A phenylalanine next to the first residue of the target chain lay amid the binding site, with alanines, a proline and a valine nearby and several acidic side chains farther out. The target was the transcriptional regulator MraZ from Desulfocurvibacter africanus, and the starting design was a helical minibinder of 94 residues. All structures and changes in binding came from prediction, not experiment.

Target sequence: MFRGRSLRNIDAKGRLMIPPEFRDQVIAAAPEGKLVLTNYDEAISCYPLSAWEEIELKLSQLKNPPLKVRTFLRFFLGGAQEVTLDSQGRILVPPTLREYAGLDKELYLVGMGVKFEIWDKSRHDEQILSQVHEDCSEAIAATGIEVSL

Starting binder: HYYGNMASAVRGLEALLRAVRALLAEVRREGGNPAIERLIERSEERVEQVLAEARAGEVSLRLVNAFLWWQGRDFNFLRRAHRQDRRRRRRARQ

A model of the two together, with the target as the first chain:
Amino acid sequence: MFRGRSLRNIDAKGRLMIPPEFRDQVIAAAPEGKLVLTNYDEAISCYPLSAWEEIELKLSQLKNPPLKVRTFLRFFLGGAQEVTLDSQGRILVPPTLREYAGLDKELYLVGMGVKFEIWDKSRHDEQILSQVHEDCSEAIAATGIEVSL
Amino acid sequence: HYYGNMASAVRGLEALLRAVRALLAEVRREGGNPAIERLIERSEERVEQVLAEARAGEVSLRLVNAFLWWQGRDFNFLRRAHRQDRRRRRRARQ
């Protein structure tokens, strides 16, 4: 699984070095080194191809979804682009996804279990680090999950 | 995570490959969803590749254990997806 957070830089061409621990997880999930990147939550969600195929299969089972769901599918599935780890452990982040996420130079890569996220550092600091003060214990318990934080 | 040495991990890969092949045979015999069948075929190919590399000493124990975590999760998903699809087909015939 993908764990932890690391600071990385993206170059002017959109190339991003993937941390060694995340590279290992990508190869373990998809030996071809294939990822699917898409826009989500003002960032980029990155799935190994096998995890993405699970999502695709589940979503393909929706019958006549309402407009709100179809709009989401156009955004989430329609924004999805496959990339491959190169021999140096880099990916090329597509221009449309860089624009959506507002990527400048400094990025956080955030492990989220079966995916990782690419955040512009300033956007991450503003939307995540400055917002973490809110106590979510009650909201987590309401899902039926018991965890000691 | 699962195995402390490569010999045991190779036996784990062999067991997973047998399970994936059995599920694929079941899906083909029942004429199930082609999308599920294709995903199981891709899973078989991945397990075959990593098993060959592990036997040849071309991958680390750490990578094989990580692979088994991911592919075990994938197998459980595909098995549940097949069972759900089979139930839907049985209800649609009534």

The binder met MraZ through its second and third helices. Each mutant was compared with the parent sequence, meaning the best design up to that point.

The edit p.Trp69Tyr, in the third helix, was predicted to diminish binding greatly. Tryptophan had packed against the target's Met1, and the smaller, more polar tyrosine did so too, so the contacts did not explain the loss. The parent sequence kept its tryptophan.

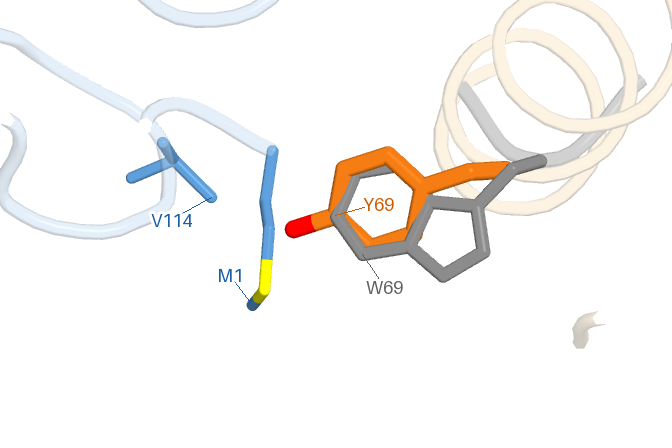
The p.Trp69Tyr edit with target Met1 and Val114, showing the old side chain in gray, the new one in orange and target residues in blue. Throughout, dashed lines are the polar contacts of just the one model drawn; the text counts only contacts that most of the models share.

For p.Phe77Tyr, farther along that helix, the predicted effect was negative. Both rings lay against the target's Glu54, Leu57 and Lys58. The added hydroxyl may have been poorly accommodated among the leucine and the hydrocarbon stems of the charged side chains. The edit was dropped.

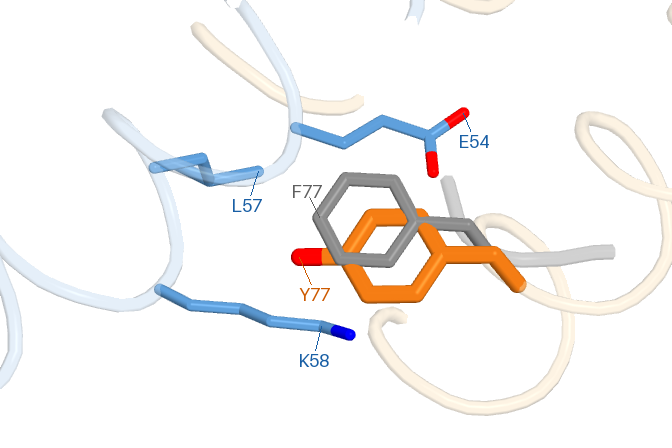
The p.Phe77Tyr edit with target Glu54, Leu57 and Lys58.

In the second helix, p.Gln49Asp was predicted to boost binding. Glutamine had only grazed the target's Pro31, and aspartate made no lasting contact, although binder Gln71 gained a hydrogen bond to the backbone of target Ala28. Any benefit was therefore probably indirect. This mutant became the parent sequence.

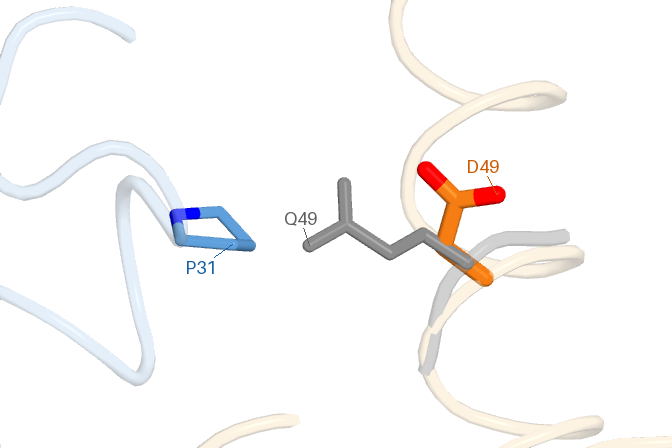
The p.Gln49Asp edit with target Pro31.

The predicted effect of p.Leu39Ser, also in the second helix, was negative. Leucine had rested on the target's Glu53 and Leu57, whereas the short, polar serine held on to neither. Binder Arg42 also lost its salt bridge to Glu53, suggesting that the leucine both buried nonpolar surface and steadied its neighbor. Leu39 stayed.

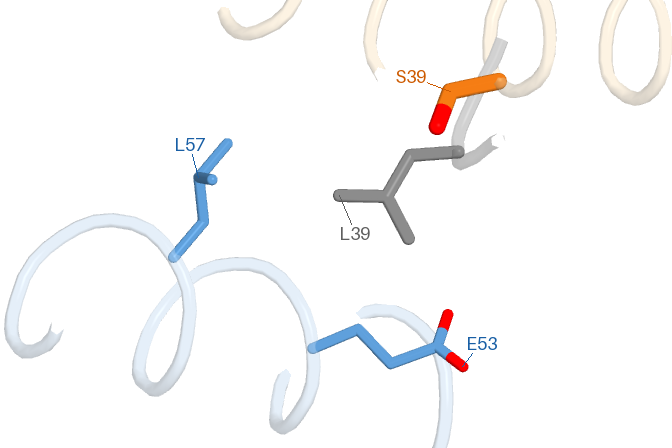
The p.Leu39Ser edit with target Glu53 and Leu57.

With p.Trp70Asp, in the third helix, the predicted effect was strongly negative. Tryptophan had nestled among the target's Phe2, Ala28, Ala29, Pro48 and Val114 while hydrogen-bonding to Gln25. The mutant could not be placed reliably on the target, so its contacts were unknown, but a small, charged side chain would be expected to suit this largely nonpolar pocket poorly. It was discarded.

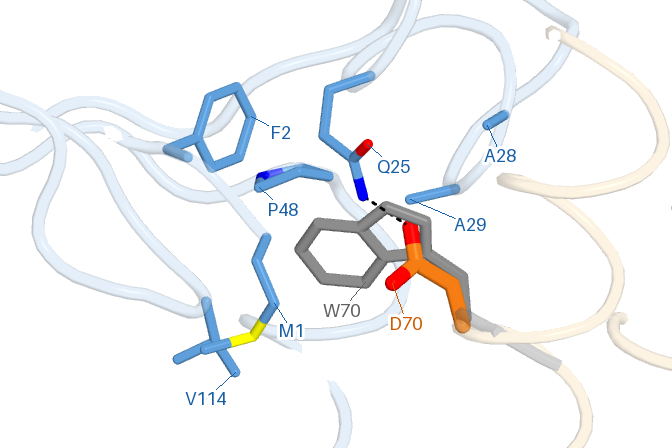
The p.Trp70Asp edit with target residues including Phe2, Gln25, Ala28, Ala29, Pro48 and Val114.

Back in the second helix, p.Ile36Thr was predicted to diminish binding. Isoleucine only brushed the target's Leu57 in the parent sequence, and threonine made no steady contact. One turn away, binder Leu39 lost its packing on Glu53 and Leu57, so the isoleucine may have mattered mainly as support. It was retained.

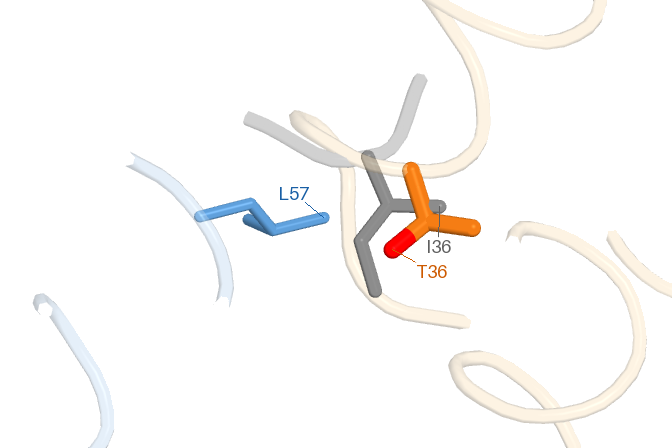
The p.Ile36Thr edit with target Leu57.

For p.Asp74Phe, in the third helix, the predicted effect was positive. Aspartate had sat close to the target's Glu54, pairing like charges, while phenylalanine packed against Ser50 and Glu53. Binder Arg46 also gained salt bridges to target Glu32 and Glu53, and binder Val50 settled against Pro31. Relief of repulsion and added packing could both have contributed. Phe74 joined Asp49 in the parent sequence.

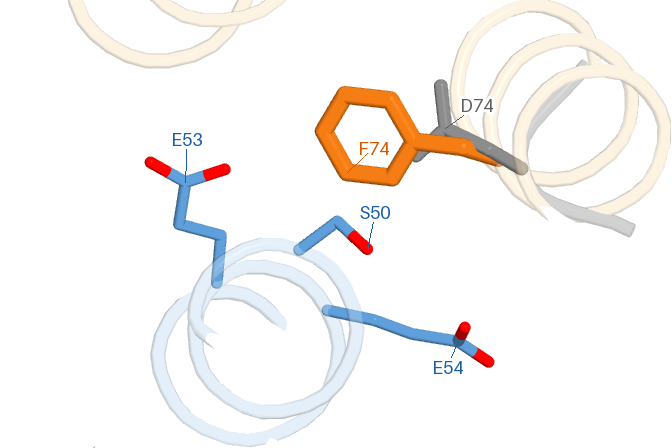
The p.Asp74Phe edit with target Ser50, Glu53 and Glu54.

Near the start of the third helix, p.Arg62Gln left predicted binding essentially unchanged. Arginine had formed a salt bridge with the target's Asp24, and glutamine found no stable partner. The bridge apparently added little, as is common when water competes for both charges. The edit was not adopted.

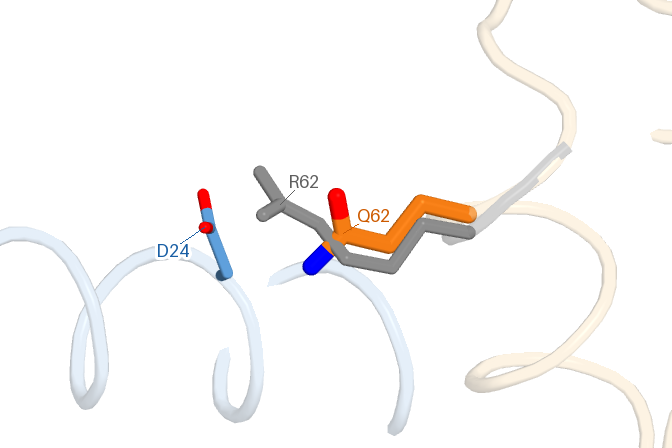
The p.Arg62Gln edit with target Asp24.

Tried on the parent sequence that now carried Asp49 and Phe74, p.Phe77Tyr was predicted to diminish binding. Tyrosine again preserved the packing on target Glu54, Leu57 and Lys58, while binder Val50 lost touch with Pro31. The same result in a different background strengthened the inference that the hydroxyl was unwelcome. Phe77 remained.

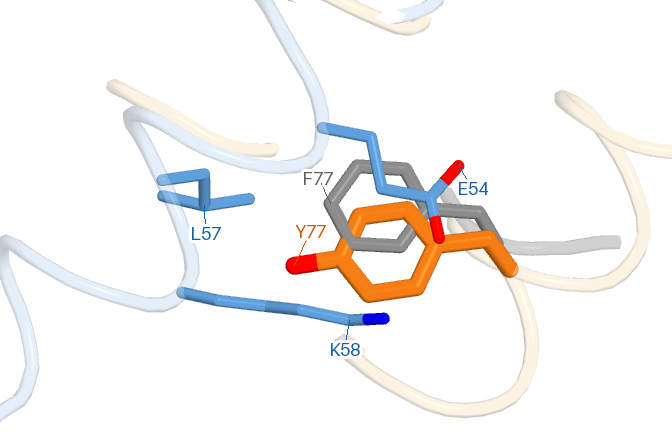
The p.Phe77Tyr edit in this background, with target Glu54, Leu57 and Lys58.

The edit p.Trp70Met was predicted to diminish binding sharply. Methionine still packed on the target's Ala28 and Ala29, but gave up the tryptophan's contacts with Phe2, Pro48 and Val114 and its hydrogen bond to Gln25. Binder Trp69 also came away from Met1. Taken with the aspartate mutant, this suggested that being nonpolar was not enough: the pocket favored the broad indole ring, with its hydrogen-bond donor. Trp70 was kept.

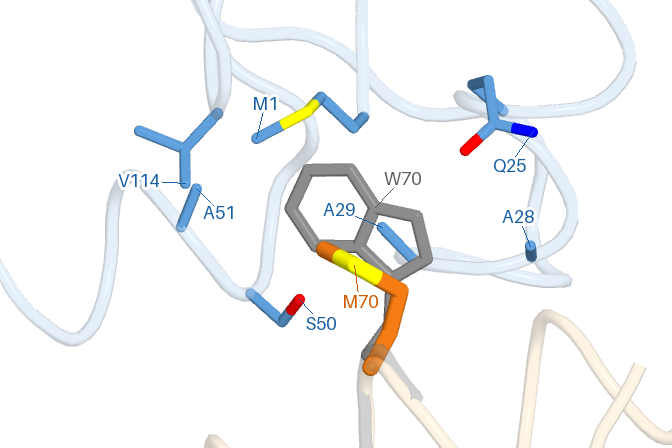
The p.Trp70Met edit with target residues including Gln25, Ala28, Ala29 and Val114.

The predicted effect of p.Phe74Lys was negative. A positive charge might seem suited to the nearby target glutamates, yet lysine merely skimmed Ser50 and Glu54, where phenylalanine had packed on Ser50 and Glu53. Binder Arg46 lost its salt bridges as well. The ring's advantage thus seemed to involve packing, beyond the removal of a negative charge, and the parent sequence kept it.

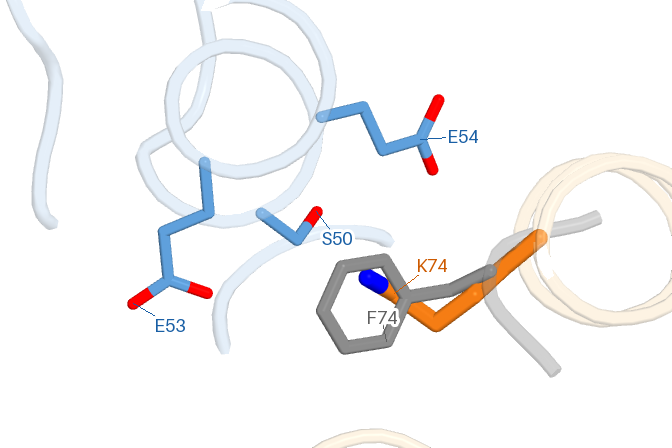
The p.Phe74Lys edit with target Ser50, Glu53 and Glu54.

Toward the binder's C terminus, p.Arg88Thr had a neutral predicted effect. Neither side chain engaged the target consistently, as fitted a position outside the interface. The parent sequence was unchanged.

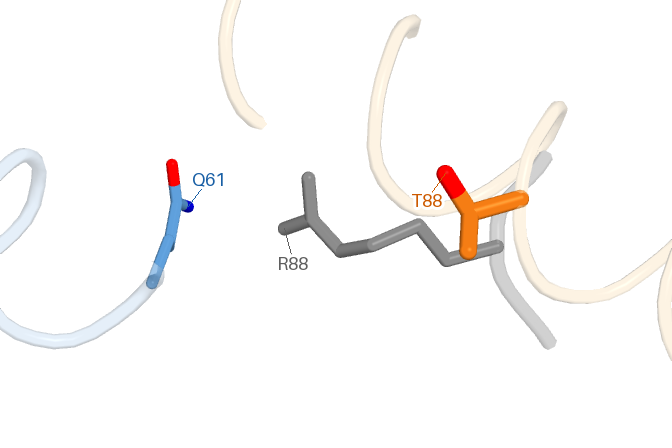
The p.Arg88Thr edit with target Gln61.

In the third helix, p.Phe67Ala was predicted to boost binding. Phenylalanine had packed on the target's Ala28 and Pro31, and alanine kept only Ala28. Binder Asp49 now packed on Pro31, which binder Val50 no longer did. Binder Arg46 reached target Ser50, and binder Leu63 shifted from Ala28 to Asp24. Removing the bulky ring may have let the second helix seat more favorably. This mutant became the parent sequence.

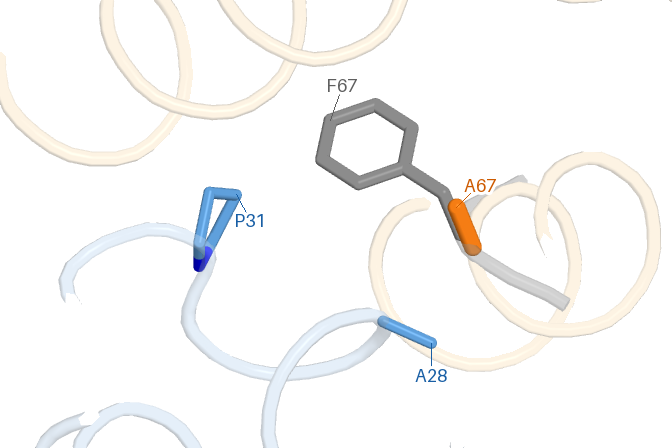
The p.Phe67Ala edit with target Ala28 and Pro31.

For p.Trp69Leu, the predicted effect was negligible. Leucine made only glancing contact with the target's Met1, but binder Trp70 picked up packing there, perhaps compensating. A large ring was evidently not essential in this background, which left the earlier tyrosine result unexplained by size alone. The edit was not carried forward.

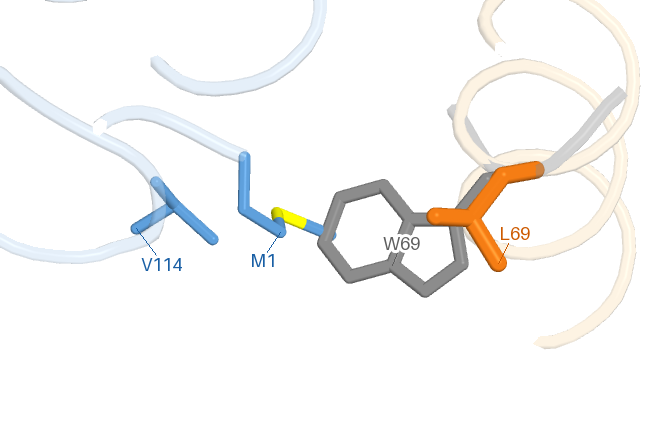
The p.Trp69Leu edit with target Met1 and Val114.

The reversion p.Asp49Gln was predicted to diminish binding greatly. Aspartate had packed on the target's Pro31, which glutamine scarcely reached. Binder Arg46 lost its salt bridges to Glu32 and Glu53 and its packing on Ser50, hydrogen-bonding instead to the backbone of target Ile27. Aspartate, about one helical turn from this arginine, may have held it in a useful orientation. Asp49 stayed.

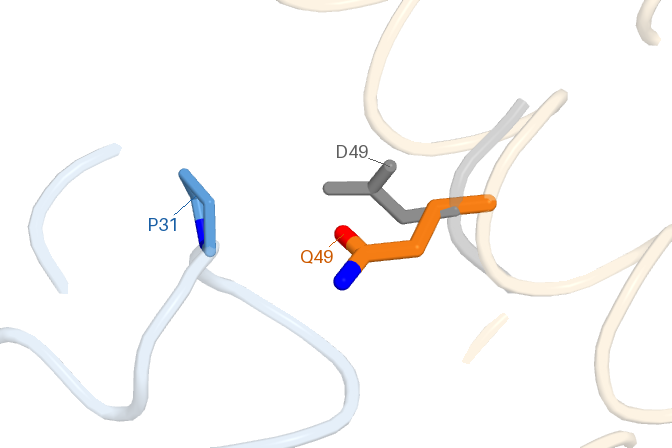
The p.Asp49Gln edit with target Pro31.

The best design overall carried p.Gln49Asp + p.Phe67Ala + p.Asp74Phe. Its predicted binding was far better than that of the starting design, and its interface was modelled with confidence.

Final binder: HYYGNMASAVRGLEALLRAVRALLAEVRREGGNPAIERLIERSEERVEDVLAEARAGEVSLRLVNAALWWQGRFFNFLRRAHRQDRRRRRRARQ

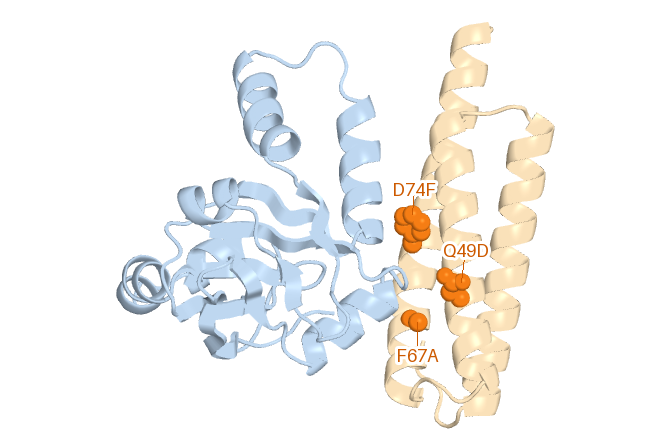
The final complex, with the target in pale blue, the binder in pale orange and side chains that differ from the start as orange spheres.

Above all, the predictions favored tryptophan at binder position 70, filling the pocket around target Phe2, Pro48 and Val114. Along the target helix running through Ser50, Glu53 and Leu57, they favored nonpolar packing from binder Leu39, Phe74 and Phe77, with Ile36 in support. Near target Ala28 and Pro31, they preferred a small alanine at binder position 67 and aspartate at 49. Binder Arg42, Arg46 and Arg73 paired with target glutamates in the final model, though none was edited to test its worth. Binder positions 62 and 88 tolerated the neutral residues tried, and 69 tolerated leucine. The predictions argued against smaller side chains at 70, small polar ones at 36 or 39, either charge at 74, and tyrosine at 69 or 77.